The starting design is an antibody Fv set against a lipocalin-like domain-containing protein from Chitinophaga, with the light chain making most of the contact.

Target: MNSIYSLLVSSFLYLACTNAKPNQTNGKITGRWLPVKSVMSCVEDGKKTFDKTDSSFSPNDVMVFKDNGVLEDGGQRYEAYTIDLQTKQLTLQEGGGYGITFKIRTMNPEELVIFREDEEIFKNKKRQMKLEIYFRRI

Starting design: VH: QVQLVQSGAEVKKPGASVKVSCKASGFTFTDAYMHWVRQAPGQRLEWMGWINPASGSTIYDAKFQGRVTITRDTSASTAYMELSSLRSEDTAVYYCARVEELRLPFGVWGQGTLVTVSS VL: DIVMTQSPDSLAVSLGERATINCKSSQSRLLKKLAQSYVAWYQQKPGQPPKLLIYWAALQSSGVPDRFSGSGSGTDFTLTISSLQAEDVAVYYCKQGLSHHTFGGGTKVEIK

Predicted complex (target, then binder):
């Protein structure tokens, strides 16, 4: 609950709010989404130990989410997805098998932001890992 | 404390089948995917497939499709890999490995099971 | 399918010196978006199963000495041992994949 509100507030601040309402889940997943950046970070007991942004995506990286659960990734037609709007989860699957589940931070007609967090104990410290992927509808 | 203990070495003739077991302890068996990886002498590691022990769902690498069957017995916390129509090229050490839901690729490995295929 | 190409096949390094191992992926489009999350490095000593050293391309697994580090992005990845110790003599493998996994061919590291 609180992480969703935190992500919503962060998105709202980045977009330089004017008279437009934030629209976190007023869009549909279906359509053409171009990844524009990914952010990968790691925090250990409150100290960031790793932070990397990749913005090297191109038009060939477009992802197409179809109504029937088919995901086309760069023109390939063998991927799948599932989405649960109640839990705000998106699962991307290779060949219908093991997949990776993201939480949806933002999904409106223009922007899709998904993320995942993991944690583990590393050298008796809490290691928290986060991957965020930002998409623009095209 | 988390362990994967595999069955002992096997010697097989060409055309036979082998079934290797991997008994898990120290974690909830149905919470983690179980993978099988083999290594022929002097060769690279080859991923064979995985099973989700909760559902029984499997995926196999194309090289082994049609010859490999991965199963599990949840009451015994044990995964199995069966490879049929054995050839001399299947001589290898076979490993099971565990991945919890999301993210430590093969953090826990079984000790390995040598399968020798010879006439 | 994805092919992982390691170089060199073998490497002789003096104690206390740096060892550098490279791994190049033939590429997957989904993997490109997630590439660092799915790249791992393993150490294997004779008669033992592989041991996870690095995952997410750069994160040390628990119990791994600080001299092991990983880096890279896209299709090019590197494992570095900053100060080689006698106990580091082993074969090292990179791996990538989501549902399907591919290992590199391995790099044997020896003391010069």
């Amino acid at each position: 609950m609180n992480s969703i509100y935190s992500l919503l507030v962060s998105s709202f601040l980045y977009l330089a709010c004017t008279n437009a309402k934030p629209n976190q889940t007023n869009g549909k997943i279906t359509g053409r989404w171009l990844p524009v950046k990914s952010v990968m970070s790691c925090v250990e007991d409150g100290k960031k130990t790793f932070d990397k942004t990749d913005s090297s995506f191109s038009p060939n990286d477009v992802m197409v989410f179809k109504d029937n659960g088919v995901l086309e990734d760069g023109g390939q037609r063998y991927e799948a997805y599932t989405i649960d709007l109640q839990t705000k989860q998106l699962t991307l699957q290779e060949g219908g098998g093991y997949g990776i589940t993201f939480k949806i931070r933002t999904m409106n007609p223009e922007e899709l932001v998904i993320f995942r967090e993991d944690e583990e104990i590393f050298k008796n410290k809490k290691r928290q890992m986060k991957l965020e992927i930002y998409f623009r509808r095209i | 404390q988390v362990q994967l203990v595999q069955s002992g070495a096997e010697v097989k003739k060409p055309g036979a089948s082998v079934k290797v077991s991997c008994k898990a302890s120290g974690f909830t068996f149905t919470d983690a995917y179980m993978h099988w990886v083999r290594q022929a002498p002097g060769q690279r590691l080859e991923w064979m497939g995985w099973i989700n022990p909760a559902s029984g769902s499997t995926i196999y690498d194309a090289k082994f499709q049609g010859r490999v069957t991965i199963t599990r017995d949840t009451s015994a916390s044990t995964a199995y890999m069966e490879l049929s129509s054995l050839r001399s090229e299947d001589t290898a050490v076979y490993y099971c490995a565990r991945v919890e839901e999301l993210r430590l690729p093969f953090g826990v490995w079984g000790q390995g099971t040598l399968v020798t295929v010879s006439s | 399918d994805i092919v992982m190409t390691q170089s060199p096949d073998s490497l002789a390094v003096s104690l206390g010196e740096r060892a550098t191992i490279n791994c190049k992926s033939s590429q997957s489009r989904l993997l490109k978006k997630l590439a660092q999350s799915y790249v791992a490095w393993y150490q294997q000593k004779p008669g033992q199963p592989p041991k996870l050293l690095i995952y997410w391309a750069a994160l040390q697994s628990s119990g791994v000495p600080d001299r092991f580090s990983g880096s890279g992005s896209g299709t090019d990845f590197t494992l570095t041992i900053s100060s080689l110790q006698a106990e580091d003599v082993a074969v090292y493998y990179c791996k990538q994949g989501l549902s399907h996994h591919t290992f590199g061919g391995g790099t044997k590291v020896e003391i010069k």

Every structure and binding outcome here is a prediction from a modeled interface, not a measurement. Numbering is sequential along each chain; binder residues are marked heavy or light, and the rest are the target's.

Light CDR1 forms salt bridges with target Asp61 and Asp73. Light Tyr55, Trp56 and Leu59, in and beside CDR2, gather around target Met129. Heavy Tyr33 and Trp50 rest on target Tyr98, and heavy Arg103 in CDR3 lies near target Arg116.

Mutating light serine 37 to alanine and light serine 99 to valine may leave predicted potency about equal to the parent's. Light position 37 only grazes Met40 and Leu131 either way. The pose shifts, and the CDR3 valine still touches Tyr98 but lacks the hydrogen bonds to Glu94 and Tyr98, which therefore seem dispensable.

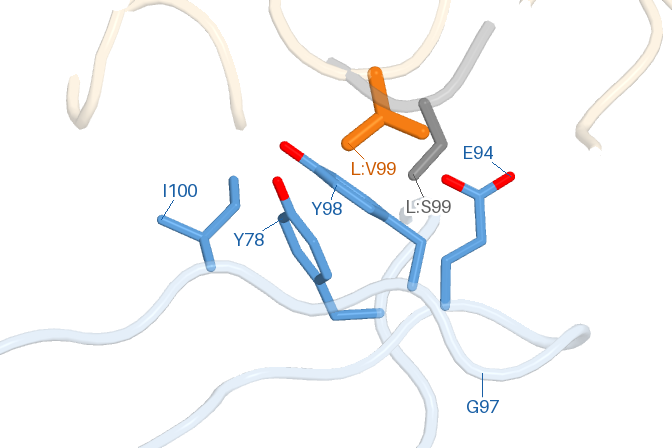
Light serine 99 (gray) to valine (orange), with target Glu94, Tyr98 and Ile100 in blue. Here and below, any dashes link polar atoms that lie close in one sampled model; the description keeps to bonds found in a majority of the models.

With light serine 62 to asparagine and light serine 99 to leucine, the mutant is predicted to rank alongside the parent. The CDR2 asparagine adds hydrogen bonds to the Ile121 and Lys123 backbone, while the leucine trades hydrogen bonds for packing against Glu94 and Tyr98. Neither mutation is kept.

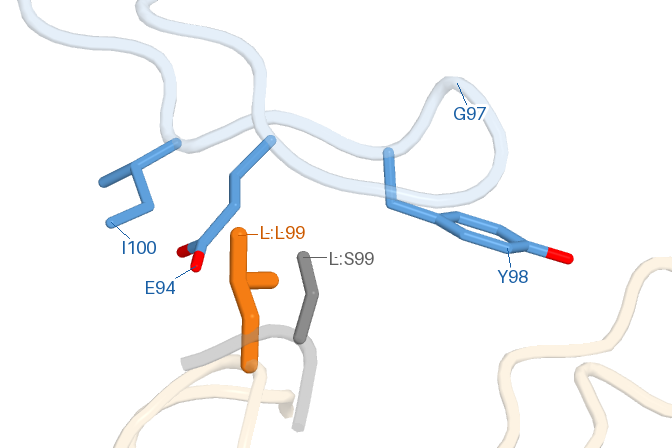
Light serine 99 to leucine, beside target Glu94 and Tyr98.

Heavy leucine 104 to phenylalanine with light tyrosine 55 to asparagine is a predicted loss for binding. The leucine only brushes Glu120, but the framework tyrosine hydrogen-bonds to Glu120 and Arg127 and covers Met129. Neither replacement holds a contact, so the missing tyrosine is the likelier cause.

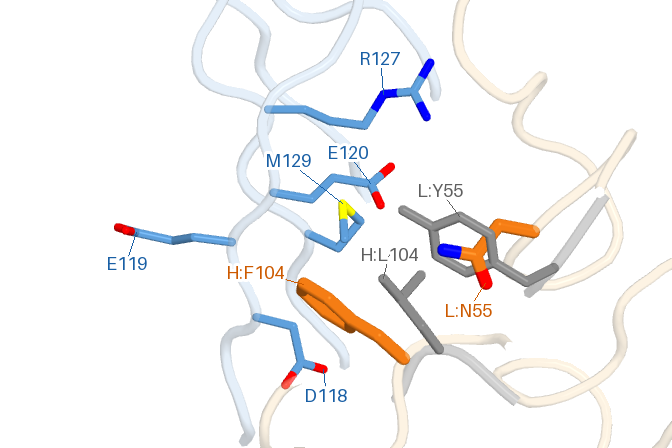
Light tyrosine 55 to asparagine and heavy leucine 104 to phenylalanine, near target Glu120, Arg127 and Met129.

Versus the parent, heavy leucine 102 to glutamate with light glutamine 60 to arginine is expected to bind far worse. In the parent, the leucine skims Arg116 and Asp118, and the glutamine lies on Phe122 with its backbone bonded to Arg127. Each new charge could meet a like charge, but no reliable pose is available to confirm this.

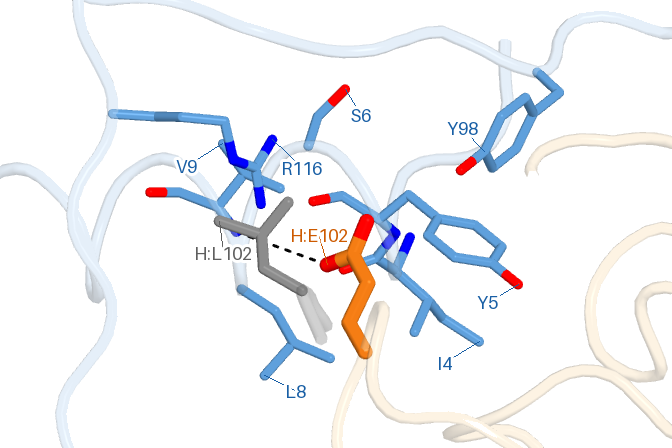
Heavy leucine 102 to glutamate, with target Tyr98 and Arg116.

Light serine 37 to threonine with light tyrosine 55 to proline may make the binder less potent than the parent, by prediction. The model cannot place this mutant confidently. Proline removes the aromatic ring from Met129 and might also distort the backbone entering CDR2.

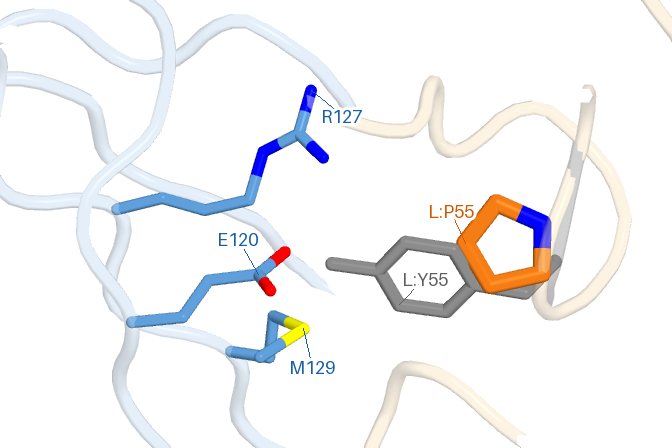
Light tyrosine 55 to proline, overlaid on the parent's pose near target Glu120, Arg127 and Met129.

With light tyrosine 55 to isoleucine and light leucine 98 to asparagine, the mutant likely ranks below the parent in modeled binding. The pose is again uncertain. Isoleucine may be a poor substitute for the ring, though swapping the leucine on Ile100 for a polar residue could also cost.

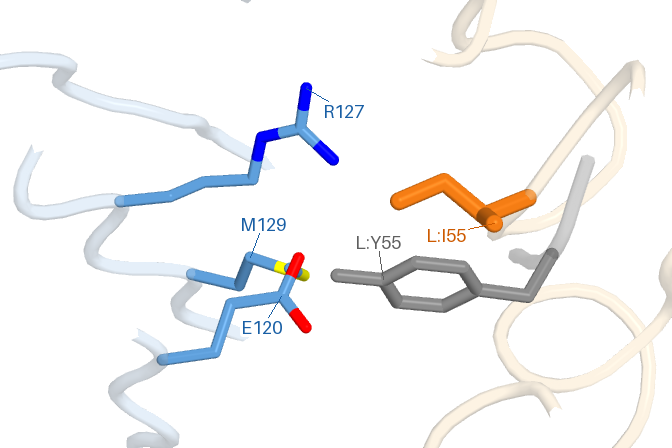
Light tyrosine 55 to isoleucine, near target Glu120, Arg127 and Met129.

Heavy arginine 103 to lysine with light leucine 30 to lysine is computed to be about binding-neutral. In a shifted pose, heavy Lys103 leaves the positive Arg116 for a salt bridge with Glu120, and light position 30 moves from Leu92 to Gln76. Light Lys32 loses its bridge to Asp61, so gains and losses may cancel.

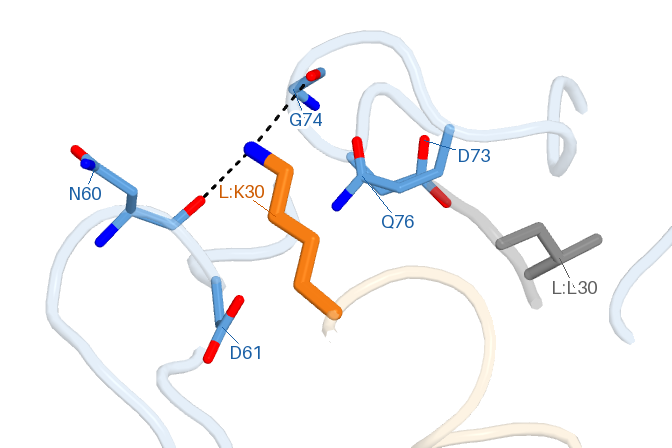
Light leucine 30 to lysine, with the parent overlaid on the new pose, near target Asp73, Gly74 and Gln76.

A mutant combining heavy leucine 102 to phenylalanine, light tryptophan 56 to arginine and light leucine 98 to valine is predicted to bind far worse than the parent. No trustworthy pose emerges. The tryptophan's broad contact with Met40, Met129 and Lys130 is plausibly the main loss, but it is not tested alone.

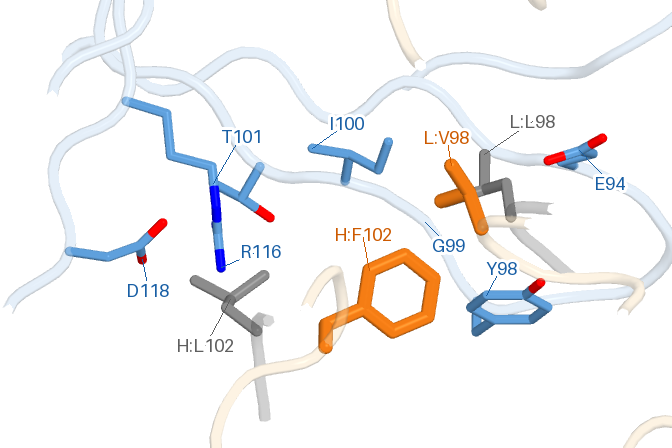
Heavy leucine 102 to phenylalanine and light leucine 98 to valine, with target Tyr98, Ile100 and Arg116.

Heavy leucine 102 to isoleucine, light tyrosine 38 to phenylalanine and light tyrosine 55 to phenylalanine are together about binding-neutral in the model. The isoleucine stays peripheral, and the rings remain on Ile100 and Met129. Light position 55 loses its hydrogen bonds, suggesting that its ring matters more than its hydroxyl. The starting design is still the parent.

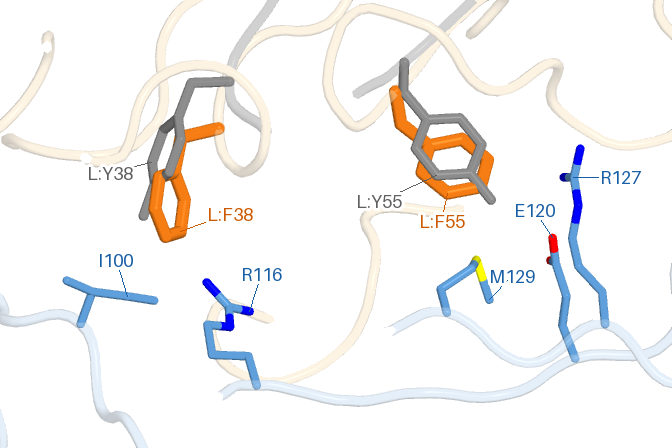
Light tyrosines 55 and 38 to phenylalanine, with target Ile100, Glu120, Arg127 and Met129.

Heavy glutamate 101 to histidine with heavy arginine 103 to phenylalanine may raise predicted potency above the parent's. The pose shifts. Where the glutamate hardly reaches Tyr98, the histidine meets Asp118 and Met129 and hydrogen-bonds to Glu120. The phenylalanine spreads across Arg116, Glu117, Asp118 and Met129, probably relieving charge repulsion while burying more surface. This mutant becomes the parent.

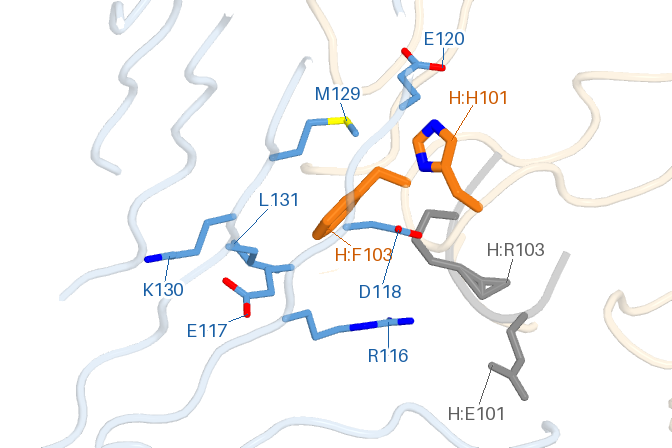
Heavy arginine 103 to phenylalanine and heavy glutamate 101 to histidine, with target Arg116, Asp118, Glu120 and Met129.

With heavy isoleucine 59 to leucine, light leucine 30 to aspartate and light tyrosine 55 to phenylalanine, the binder is expected to rank below the new parent. Light Leu30 now occupies a hydrophobic patch of Pro35, Phe57 and Met63, which the charged aspartate abandons. Heavy position 59 also slips off Tyr98 and light position 55 loses its hydrogen bonds, so the cost may be shared.

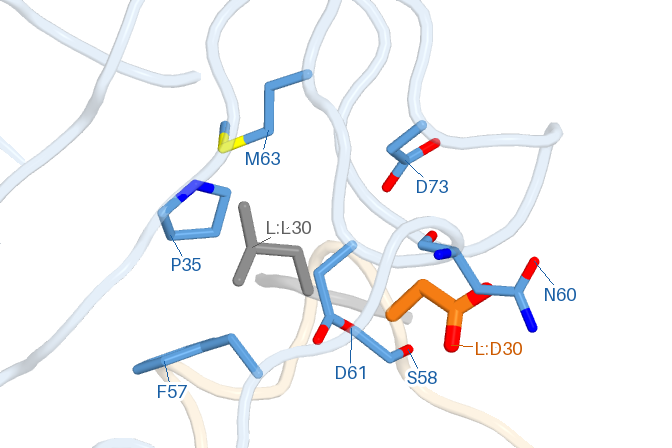
Light leucine 30 to aspartate, near target Pro35, Phe57 and Met63.

Versus the parent, light leucine 34 to phenylalanine with light serine 37 to arginine binds worse in the model. The phenylalanine keeps Ile133 and adds Leu92 and Phe102, while the arginine trades Met40 for Leu131. The pose moves and heavy Trp50 leaves Tyr98, so extra bulk in CDR1 may disturb contacts elsewhere.

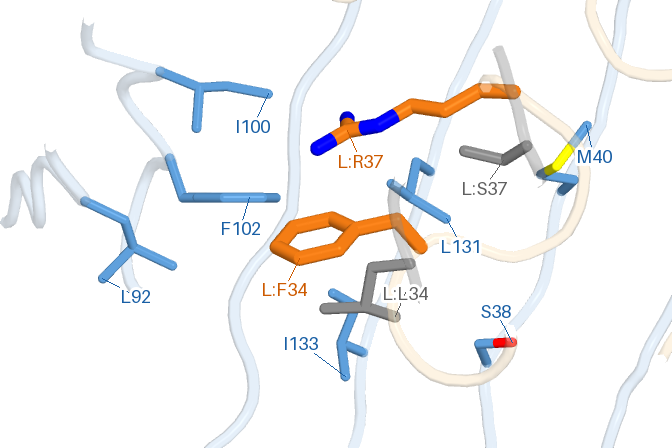
Light leucine 34 to phenylalanine and light serine 37 to arginine, with target Met40, Phe102, Leu131 and Ile133.

Light tryptophan 56 to aspartate with light glutamine 60 to histidine is a large predicted loss for binding. In the parent, the tryptophan spans Met40, Ser41 and Met129 through Leu131, and the glutamine touches Phe122. The mutant has no dependable pose, but a small charged residue is unlikely to cover the tryptophan's largely nonpolar site.

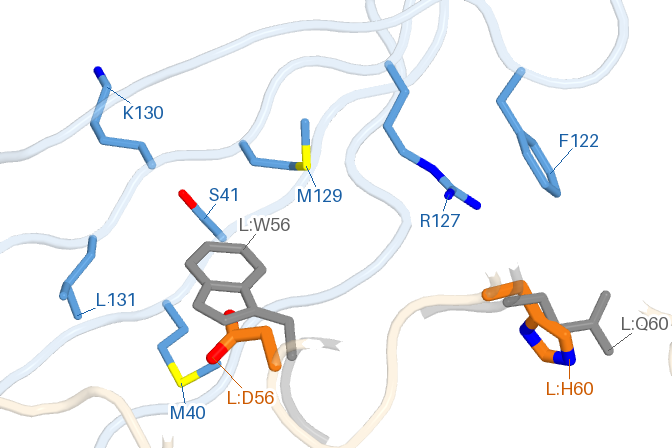
Light tryptophan 56 to aspartate and light glutamine 60 to histidine, overlaid on the parent's pose by target Met40, Phe122 and Met129.

Light arginine 29 to asparagine with light serine 37 to alanine is predicted to render the binder more potent than the parent. The arginine bridges to Glu79 but sits close to the positive Arg77. In a shifted pose, the neutral asparagine bonds to the Asp73 backbone instead, and the alanine retains Met40. Relieved repulsion is a plausible explanation, and both mutations carry forward.

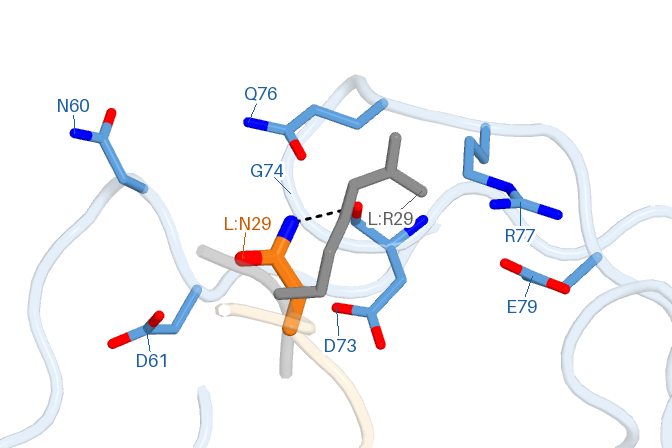
Light arginine 29 to asparagine, with target Asp73, Arg77 and Glu79.

With heavy tyrosine 33 to phenylalanine, light serine 28 to glutamate and light lysine 33 to serine, the mutant likely ranks above the parent in computed binding. Heavy position 33 has no stable contact before or after, and light position 28 loses its bond to Glu94. Light position 33 gives up the Asp73 salt bridge and the Phe57 patch to bond with Ser38 and touch Met40. These contacts do not clearly explain the gain. All three mutations are kept.

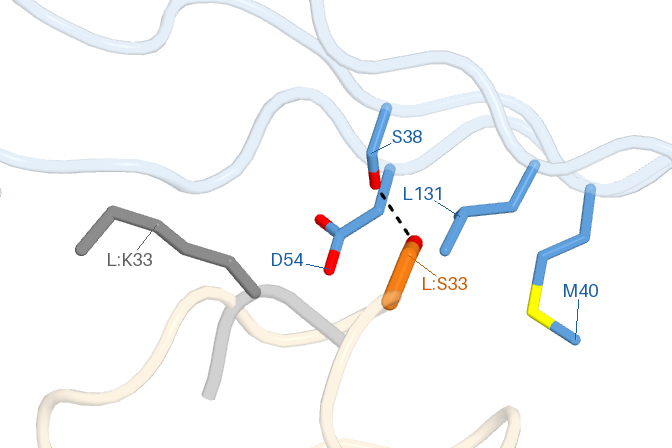
Light lysine 33 to serine, with the parent overlaid on the new pose, near target Ser38 and Met40.

That mutant is the best overall, with a confidently modeled interface and far better predicted binding than the start.

Final design: VH: QVQLVQSGAEVKKPGASVKVSCKASGFTFTDAFMHWVRQAPGQRLEWMGWINPASGSTIYDAKFQGRVTITRDTSASTAYMELSSLRSEDTAVYYCARVEHLFLPFGVWGQGTLVTVSS VL: DIVMTQSPDSLAVSLGERATINCKSSQENLLKSLAQAYVAWYQQKPGQPPKLLIYWAALQSSGVPDRFSGSGSGTDFTLTISSLQAEDVAVYYCKQGLSHHTFGGGTKVEIK

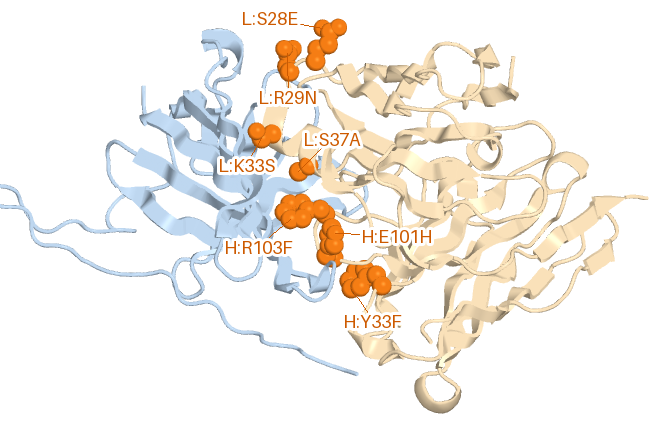
The final complex, with the target pale blue, the binder pale orange and side chains that differ from the start as orange spheres.

The predictions favor a binder that surrounds target Met129 and its neighboring strands with rings: tryptophan at light 56, an aromatic at light 55, and histidine and phenylalanine together at heavy 101 and 103. Tyrosine is the safer choice at light 55, since phenylalanine appears in one neutral and one poorer mutant. Light Tyr38 on target Ile100 and heavy Ile59 on target Tyr98 extend this surface, while light 99 tolerates valine or leucine in the starting design.

In light CDR1, they favor neutral, modestly sized side chains: asparagine at 29, leucine at 30 and 34, serine at 33 and alanine at 37. They argue against arginine facing target Arg116 or Arg77, nonaromatic residues at light 55, charge at light 56, aspartate at light 30 and added bulk at light 34 and 37. Light Gln60 is best retained, as both mutants that replace it fare far worse. Every mutation is tested alongside others, so each single-position preference remains an inference.